# Nanobody variants against a phage structural protein

The target was a virion structural protein, or possibly one domain of it, from the tailed phages (Caudoviricetes). Its site combined largely hydrophobic strand and helix surfaces with neighboring loops.

Target sequence: MKYVMFKKVHKELTQYVPIVFPNIIVHADMAKAMLAGPLAGFVVHSAGEVSPLDMKPHGESSTLNVKADLPDDERRLLMNDYGAMYE

Starting nanobody: EVQLVESGGGVVQPGRSLRLSCAASGFTFSDYAMHWVRQAPGKGLEWIGNILTSGNTRYNPSLKSLVTISRDDSTNTLYLQMNSLRAEDTAIYYCARNLLPGNRFYFYFALGSWGKGTLVTVSS

This is the structural model for those sequences.
């Protein structure tokens, strides 16, 4: 699986939204689709791959020129409240 | 193990209607928001819409008049009804589950598990 982590800063809060998707989809294509649609106003924070068994993030995205933000993305992928302040 | 299996794709003539199904297993279906996404062959990816655990729906504005998303929690099945199909609706259609359960965020755009897709070809 691949992932892109999106973020939006509002006042003093940062909202993170992870998108996990199949390897056949290119990181940049997913980011473009989400930023043009439901995540308008967000930016790409990080991206990489995720192990589907345990959801552990790793690696990077060459098409987005970013890498996994470790260890923080591991925590973000496992949390139940994507709007919570983690920073 | 989470599984999503799309079905109902095929070749259909322009102007016809088609209903796609997504059979879900391996999780409590009623606890998750569900999404439909499509990718045209050799083209970009497009989010179609979602349906929350409440049954409330959100749609891509460009598709709003053409599609209806519904769910049946008793059969663990997600549906996409498409009307007045056009050649530009030719795509692989995926169902996807929200990454986390709940109805806490009024629009759940975090995607997690995906099906393998079903091909819809609109051709005369």
């Amino acid at each position: 699986m691949k992932y892109v982590m999106f973020k939006k800063v509002h006042k003093e809060l940062t909202q993170y939204v992870p998108i996990v998707f199949p390897n056949i989809i290119v990181h940049a294509d997913m980011a473009k689709a989400m930023l043009a649609g439901p995540l308008a106003g967000f930016v790409v924070h990080s991206a990489g791959e995720v192990s589907p068994l345990d959801m552990k993030p790793h690696g990077e995205s060459s098409t987005l020129n970013v890498k996994a933000d470790l260890p923080d993305d591991e925590r973000r992928l496992l949390m139940n409240d994507y709007g919570a302040m983690y920073e | 193990e989470v599984q999503l299996v799309e079905s109902g794709g095929g070749v259909v003539q322009p102007g016809r209607s088609l209903r796609l199904s997504c059979a879900a297993s391996g999780f409590t279906f009623s606890d998750y928001a569900m999404h439909w996404v499509r990718q045209a062959p050799g083209k970009g990816l497009e989010w179609i819409g979602n349906i929350l655990t409440s049954g409330n729906t959100r749609y891509n504005p460009s598709l709003k008049s053409l599609v209806t998303i519904s769910r049946d929690d008793s059969t663990n099945t997600l549906y996409l009804q498409m009307n007045s199909l056009r050649a530009e609706d030719t795509a692989i259609y995926y169902c996807a589950r929200n990454l986390l359960p709940g109805n806490r965020f009024y629009f759940y755009f975090a995607l997690g598990s995906w099906g393998k897709g079903t091909l819809v070809t609109v051709s005369s």

Numbering ran sequentially along each chain. At the start, the binder's third complementarity-determining loop (CDR3) lay along the target strand from Pro18 to Val20, while its framework residues Leu45, Trp47 and Trp114 covered the adjoining surface. All structures and changes in binding were computed, not measured. Each variant was made from the working design, the best sequence up to that point.

## CDR3 along the target strand and its flanking loops

The first mutation was leucine 99 to isoleucine, at a binder residue resting on target Pro18. When it was introduced, predicted binding was weakened. No reliable pose emerged, but branching next to the backbone may have fitted poorly here.

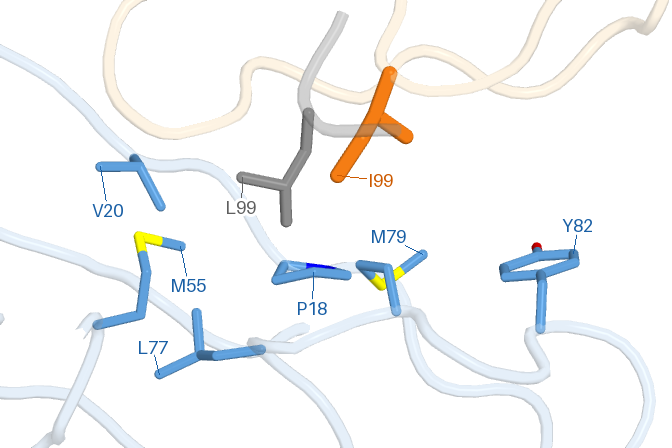
Leucine 99 to isoleucine, with the old side chain gray, the new one orange, and target residues including Pro18 and Val20 blue. Each close-up shows one of several predicted models, with close polar atoms joined by dashes; the discussion ignores those that don't recur across predictions.

Leucine 99 to phenylalanine was paired with leucine 100 to glutamate. The first leucine had touched target Pro18, the second Asn80 and Tyr82. In predicted binding, the pair was neither a gain nor a loss, and it was not kept. Binder Phe99 reached target Pro18, Val20, Met55, Leu77 and Tyr82, while Glu100 hydrogen-bonded to target Asn80. Position 99 apparently had room for a larger hydrophobic group.

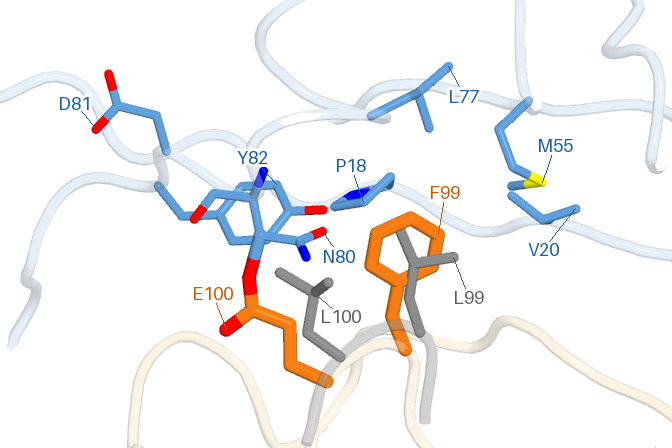
Leucine 99 to phenylalanine and leucine 100 to glutamate, near target Pro18, Met55 and Asn80.

Phenylalanine 109 to leucine and alanine 110 to leucine changed the residues lying on target Pro38 and Leu39, and on Pro18, respectively. With both, the binder was predicted to grip the target worse. Its placement was uncertain, and either the lost ring or the added bulk could have been responsible.

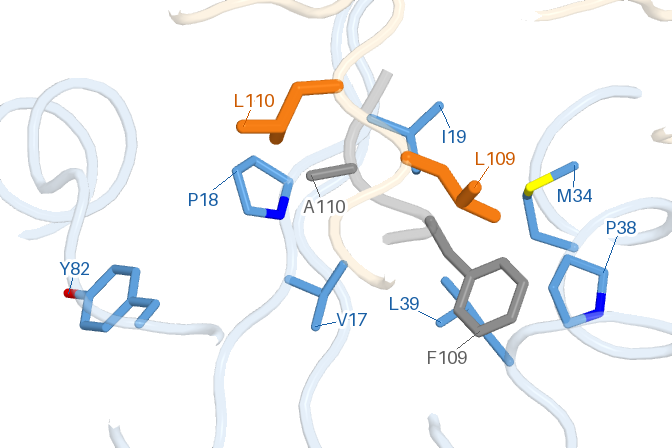
Phenylalanine 109 to leucine and alanine 110 to leucine, near target Pro18, Pro38 and Leu39.

Leucine 111 to proline replaced a residue that touched target Ile19 and hydrogen-bonded, backbone to backbone, with target Val20. It yielded a far looser binder in the prediction, with no dependable pose. Proline lacks an amide hydrogen and restricts the backbone, so it probably disrupted the strand pairing.

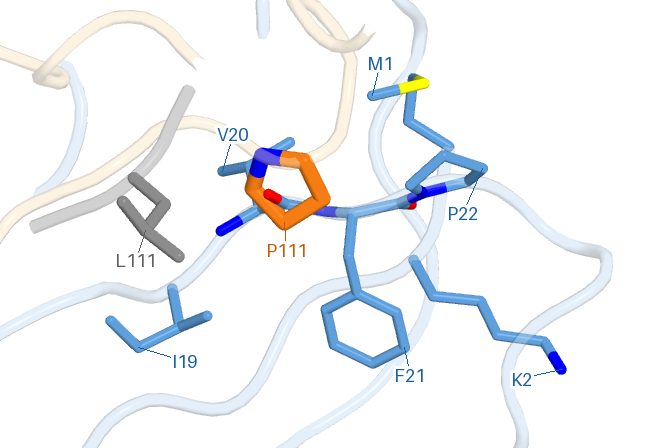
Leucine 111 to proline, overlaid on the earlier pose beside target Ile19 and Val20.

Leucine 100 to glutamate was then tried alone, at the contact with target Asn80 and Tyr82. When it entered the working design, computed binding was essentially unchanged, so leucine stayed. The glutamate lay against target Asn80 only, suggesting a position exposed enough to tolerate charge.

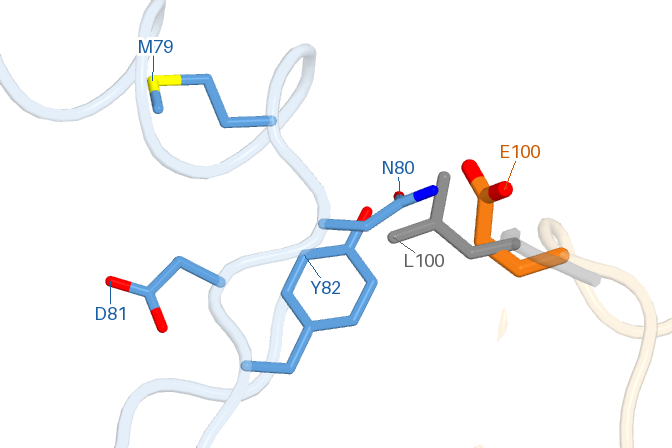
Leucine 100 to glutamate, beside target Asn80 and Tyr82.

Phenylalanine 105 to histidine altered a ring resting on target Asp81 and Tyr82. For modelled binding it was neither an advance nor a setback, and it was set aside. The histidine only grazed target Asn80, Gly83 and Ala84, so the original packing had probably contributed little.

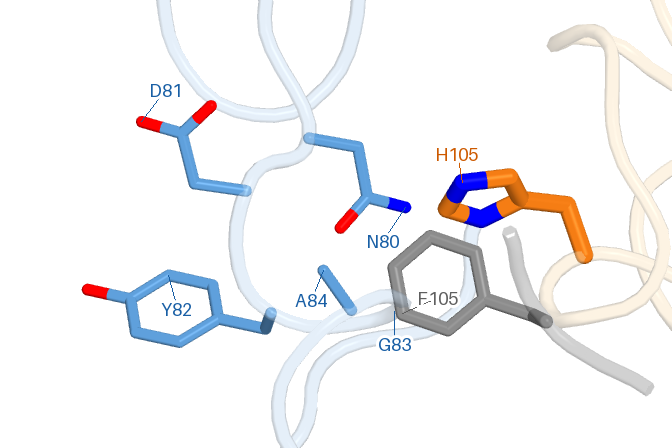
Phenylalanine 105 to histidine, beside target residues Asn80 through Ala84.

Leucine 99 to serine put a small polar group at the contact with target Pro18. With it, the binder was expected to hold the target less well. The complex could not be modelled reliably, but lost hydrophobic packing was a plausible cause.

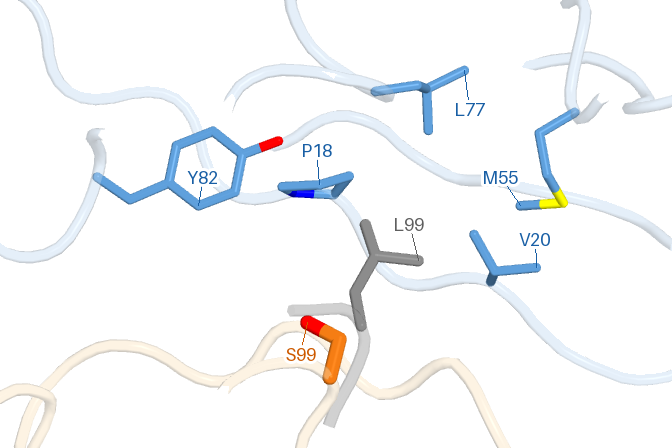
Leucine 99 to serine, near target Pro18, Val20 and Leu77.

Leucine 99 to glutamate placed a charge at that same contact with target Pro18. This produced a much looser predicted binder, without a trustworthy pose. Stripping water from a carboxylate to bury it on a nonpolar surface was likely costly.

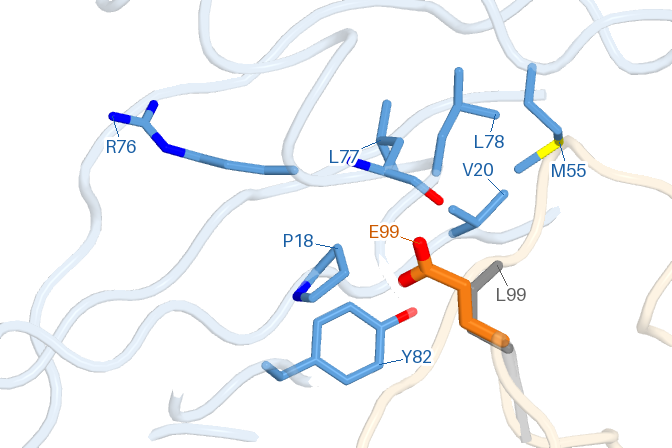
Leucine 99 to glutamate, overlaid on the earlier pose near target Pro18, Val20 and Met55.

Leucine 99 to alanine and phenylalanine 109 to glycine cut back the side chains covering target Pro18, Pro38 and Leu39. When both were introduced, predicted binding weakened. No pose was well supported. Both mutations removed nonpolar surface, and their effects could not be separated.

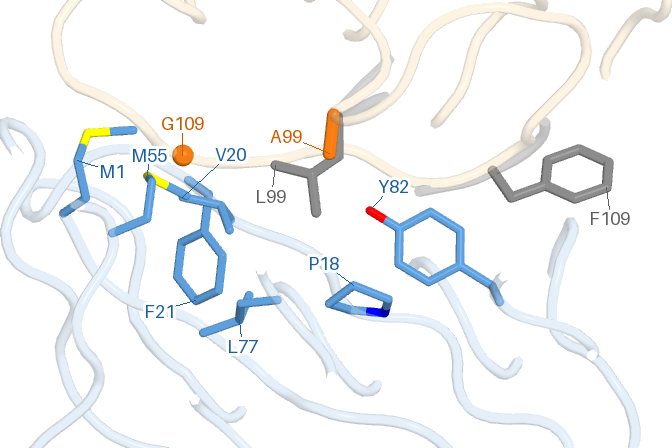
Leucine 99 to alanine and phenylalanine 109 to glycine, overlaid on the earlier pose near target Pro18 and Val20.

Phenylalanine 109 to lysine exchanged the ring on target Pro38 and Leu39 for a flexible, charged chain. In computed binding, it was a large step backward. The binder could not be placed with confidence, perhaps because this hydrophobic patch offered the charge no partner. The starting sequence remained the working design.

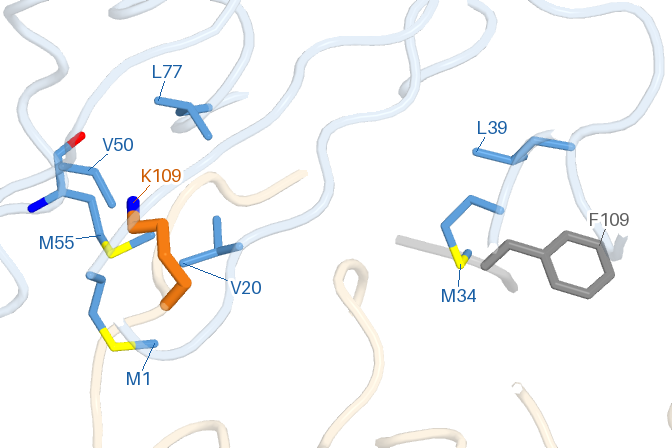
Phenylalanine 109 to lysine, overlaid on the earlier pose near target Met34 and Leu39.

## The target's C-terminal segment

Leucine 100 to phenylalanine enlarged the residue touching target Asn80 and Tyr82. With it, the binder was predicted to grip better, and this variant became the working design. The ring lay against target Pro18, Leu77, Met79 and Asn80, and binder Leu99 gained contact with target Val20. Phenylalanine seemed to reach a hydrophobic recess that leucine and glutamate had both missed.

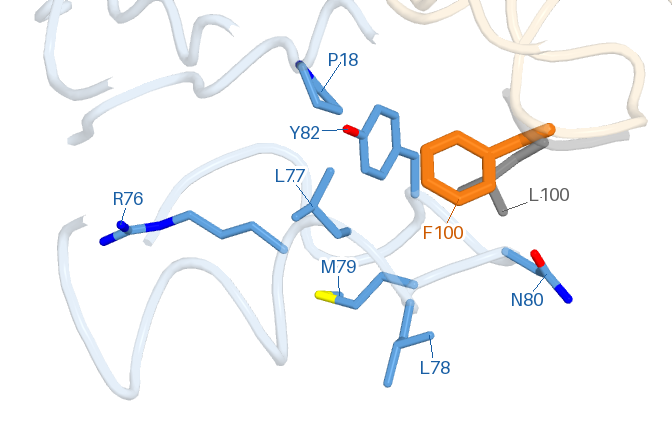
Leucine 100 to phenylalanine, among target Pro18, Leu77, Met79 and Asn80.

Phenylalanine 107 to threonine replaced a ring that, in the working design, touched target Tyr82 and Met85. It yielded a far tighter predicted binder and was carried forward. The threonine only brushed target Met85 and Tyr86, but binder Leu111 gained a backbone hydrogen bond with target Pro18. The local contacts did not explain so large a gain; the smaller, strand-favoring residue may have let CDR3 settle against the target.

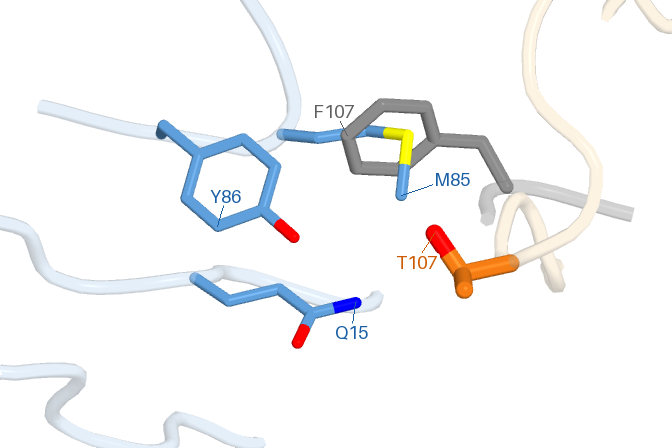
Phenylalanine 107 to threonine near target Met85 and Tyr86, with the old binder overlaid on the new pose.

Phenylalanine 100 to tyrosine added a hydroxyl to the ring now lying on target Pro18, Leu77, Leu78 and Met79. When it was introduced, modelled binding was weakened, and phenylalanine stayed. The tyrosine touched target Pro18 and Asn80 and hydrogen-bonded to the backbone of Arg76, Leu77 and Met79. Those bonds probably failed to repay the lost nonpolar packing and the cost of burying a hydroxyl.

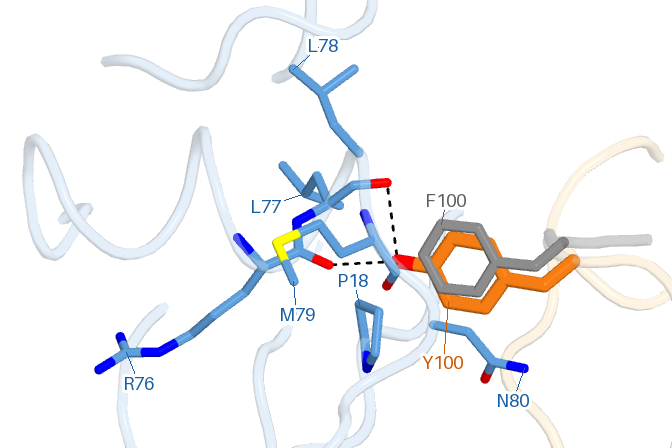
Phenylalanine 100 to tyrosine, beside target Pro18 and Arg76 through Asn80.

## The hydrophobic face around target Pro18 and Pro38

Phenylalanine 109 to methionine changed a residue that by now touched target Ile19 as well as Pro38 and Leu39. In predicted binding, it was a step back from the working design. Methionine kept only the contact with target Pro38, suggesting that a flexible chain covered the patch less well than a flat ring.

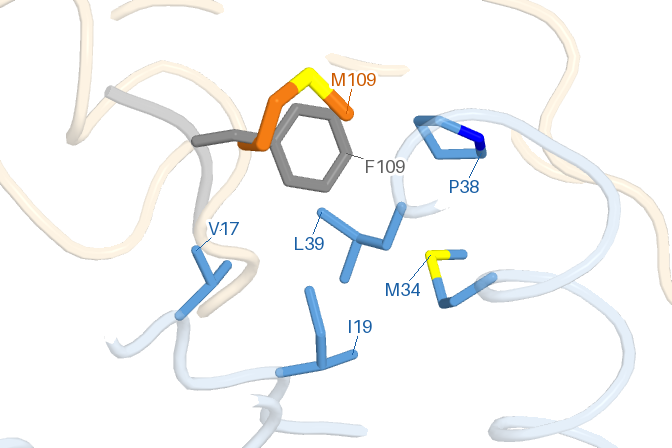
Phenylalanine 109 to methionine, near target Ile19, Pro38 and Leu39.

Phenylalanine 109 to tyrosine put a hydroxyl on the ring facing target Ile19, Pro38 and Leu39. With it, the binder's computed grip was about the same, and phenylalanine was retained. The tyrosine still covered target Pro38 and Leu39, and binder Leu111 picked up target Met34. The aromatic ring appeared to be what mattered.

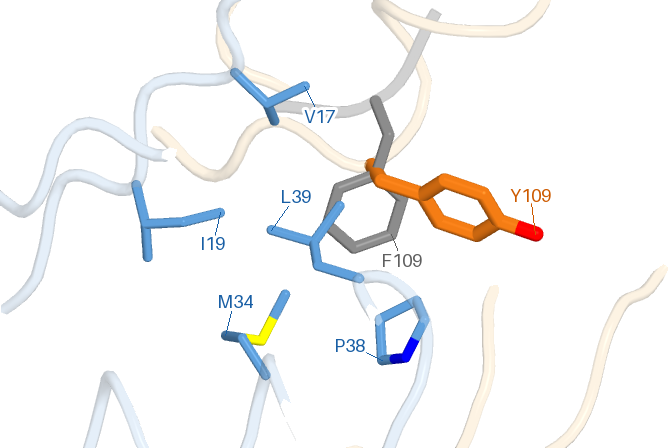
Phenylalanine 109 to tyrosine, near target Met34, Pro38 and Leu39.

Alanine 110 to phenylalanine put a ring where a methyl group had touched target Pro18. This gave a far looser predicted binder and no credible pose. Bulk so close to the paired backbones may have forced them apart.

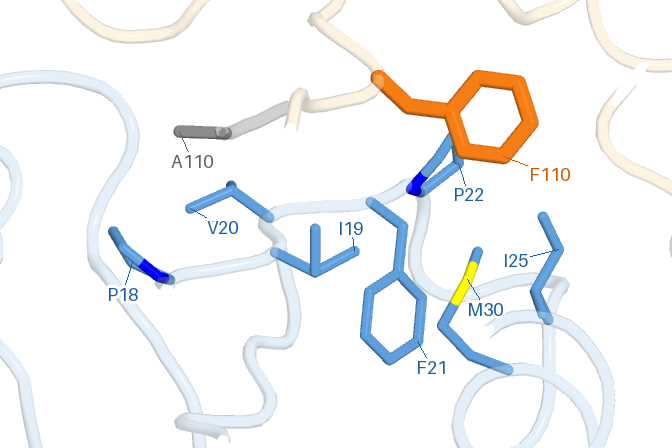
Alanine 110 to phenylalanine, overlaid on the earlier pose along target Pro18 through Pro22.

Phenylalanine 109 to glycine, now alone, removed the side chain on target Ile19, Pro38 and Leu39. When it was introduced, predicted binding fell. Glycine made only glancing contact with target Val17, Ile19, Met34 and Leu39. Binder Trp47 gained target Gly37, but target Pro18 lost both its packing with binder Ala110 and its backbone hydrogen bond with Leu111. The ring had probably steadied the neighboring strand pairing too.

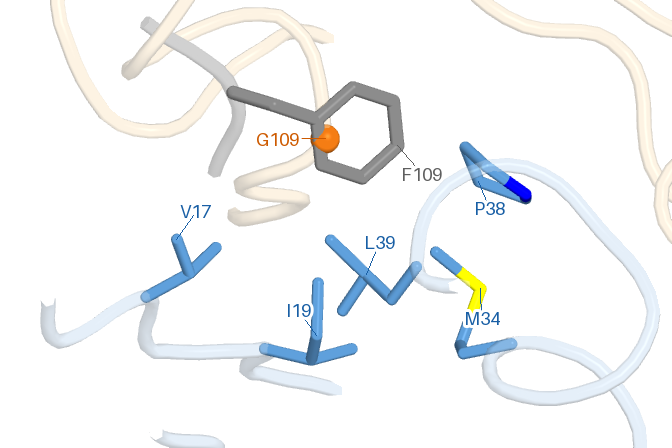
Phenylalanine 109 to glycine, near target Val17, Ile19, Met34 and Leu39.

## CDR2 and the contacts at target Pro18

Asparagine 56 to arginine, in CDR2, came with alanine 110 to glycine. The asparagine had made no consistent contact, and the alanine had rested on target Pro18. In predicted binding, the pair was an improvement, and both were carried forward. Binder Arg56 skimmed target Tyr86 and Glu87, Gly110 lightly touched target Pro18 and Ile19, and binder Tyr108 gained target Ala84. Attraction to the acidic target terminus or a closer strand fit could have helped, but neither mutation was tested alone.

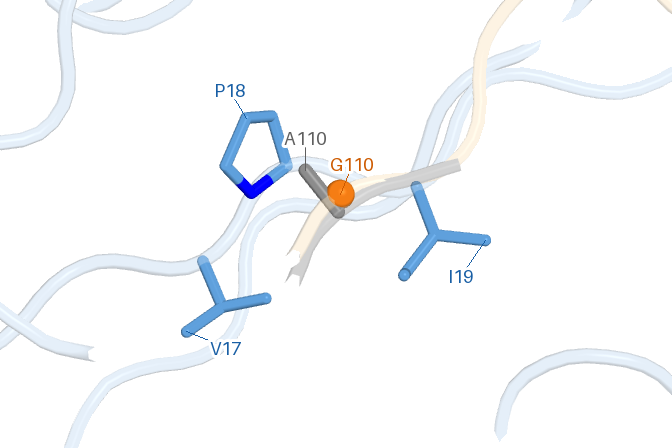
Alanine 110 to glycine, beside target Val17, Pro18 and Ile19.

Leucine 99 to glutamate was repeated in this working design, where the leucine still touched target Pro18. It yielded a far looser binder by prediction and was discarded. Again no reliable pose emerged, consistent with a nonpolar site that rejected the charge in either background.

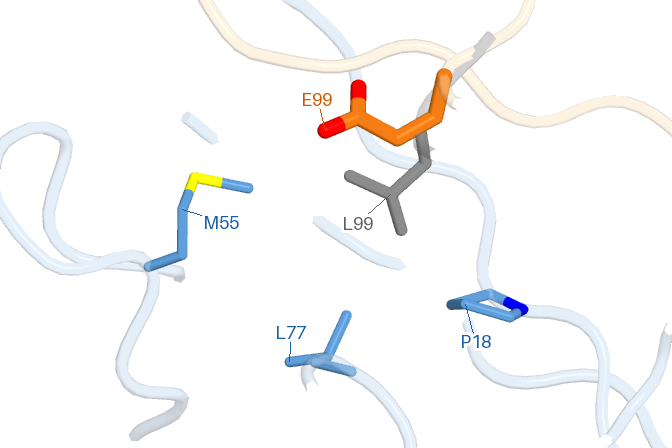
Leucine 99 to glutamate, near target Pro18, Met55 and Leu77.

## The whole interface

The best design carried asparagine 56 to arginine, leucine 100 to phenylalanine, phenylalanine 107 to threonine and alanine 110 to glycine. Its predicted binding was far better than that of the start, and its interface was modelled with confidence.

Final nanobody: EVQLVESGGGVVQPGRSLRLSCAASGFTFSDYAMHWVRQAPGKGLEWIGNILTSGRTRYNPSLKSLVTISRDDSTNTLYLQMNSLRAEDTAIYYCARNLFPGNRFYTYFGLGSWGKGTLVTVSS

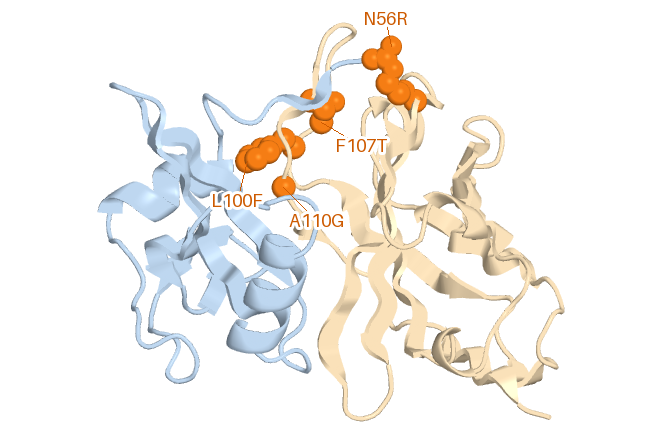
The final complex, with the target pale blue, the binder pale orange, and side chains that differ from the start as orange spheres.

The predictions favored a CDR3 that paired its backbone with the target's: binder Leu111 with target Pro18 and Val20, Thr107 with target Met85, and Phe105 with target Glu87. Binder Thr53 and Ser54 also hydrogen-bonded to target Glu87, while framework Leu45, Trp47 and Trp114 covered the hydrophobic surface around target Phe21, Met30 and Pro38, although these binder residues were never varied.

Around that pairing, the preferred binder side chains were leucine at 99, with phenylalanine apparently tolerated, phenylalanine at 100, threonine over phenylalanine at 107, an aromatic ring at 109 and a very small residue at 110. Arginine at 56 was supported only together with glycine at 110. The predictions argued against polar or beta-branched residues at 99, especially glutamate, and against a ring hydroxyl at 100, lysine or loss of the ring at 109, bulk at 110 and proline at 111.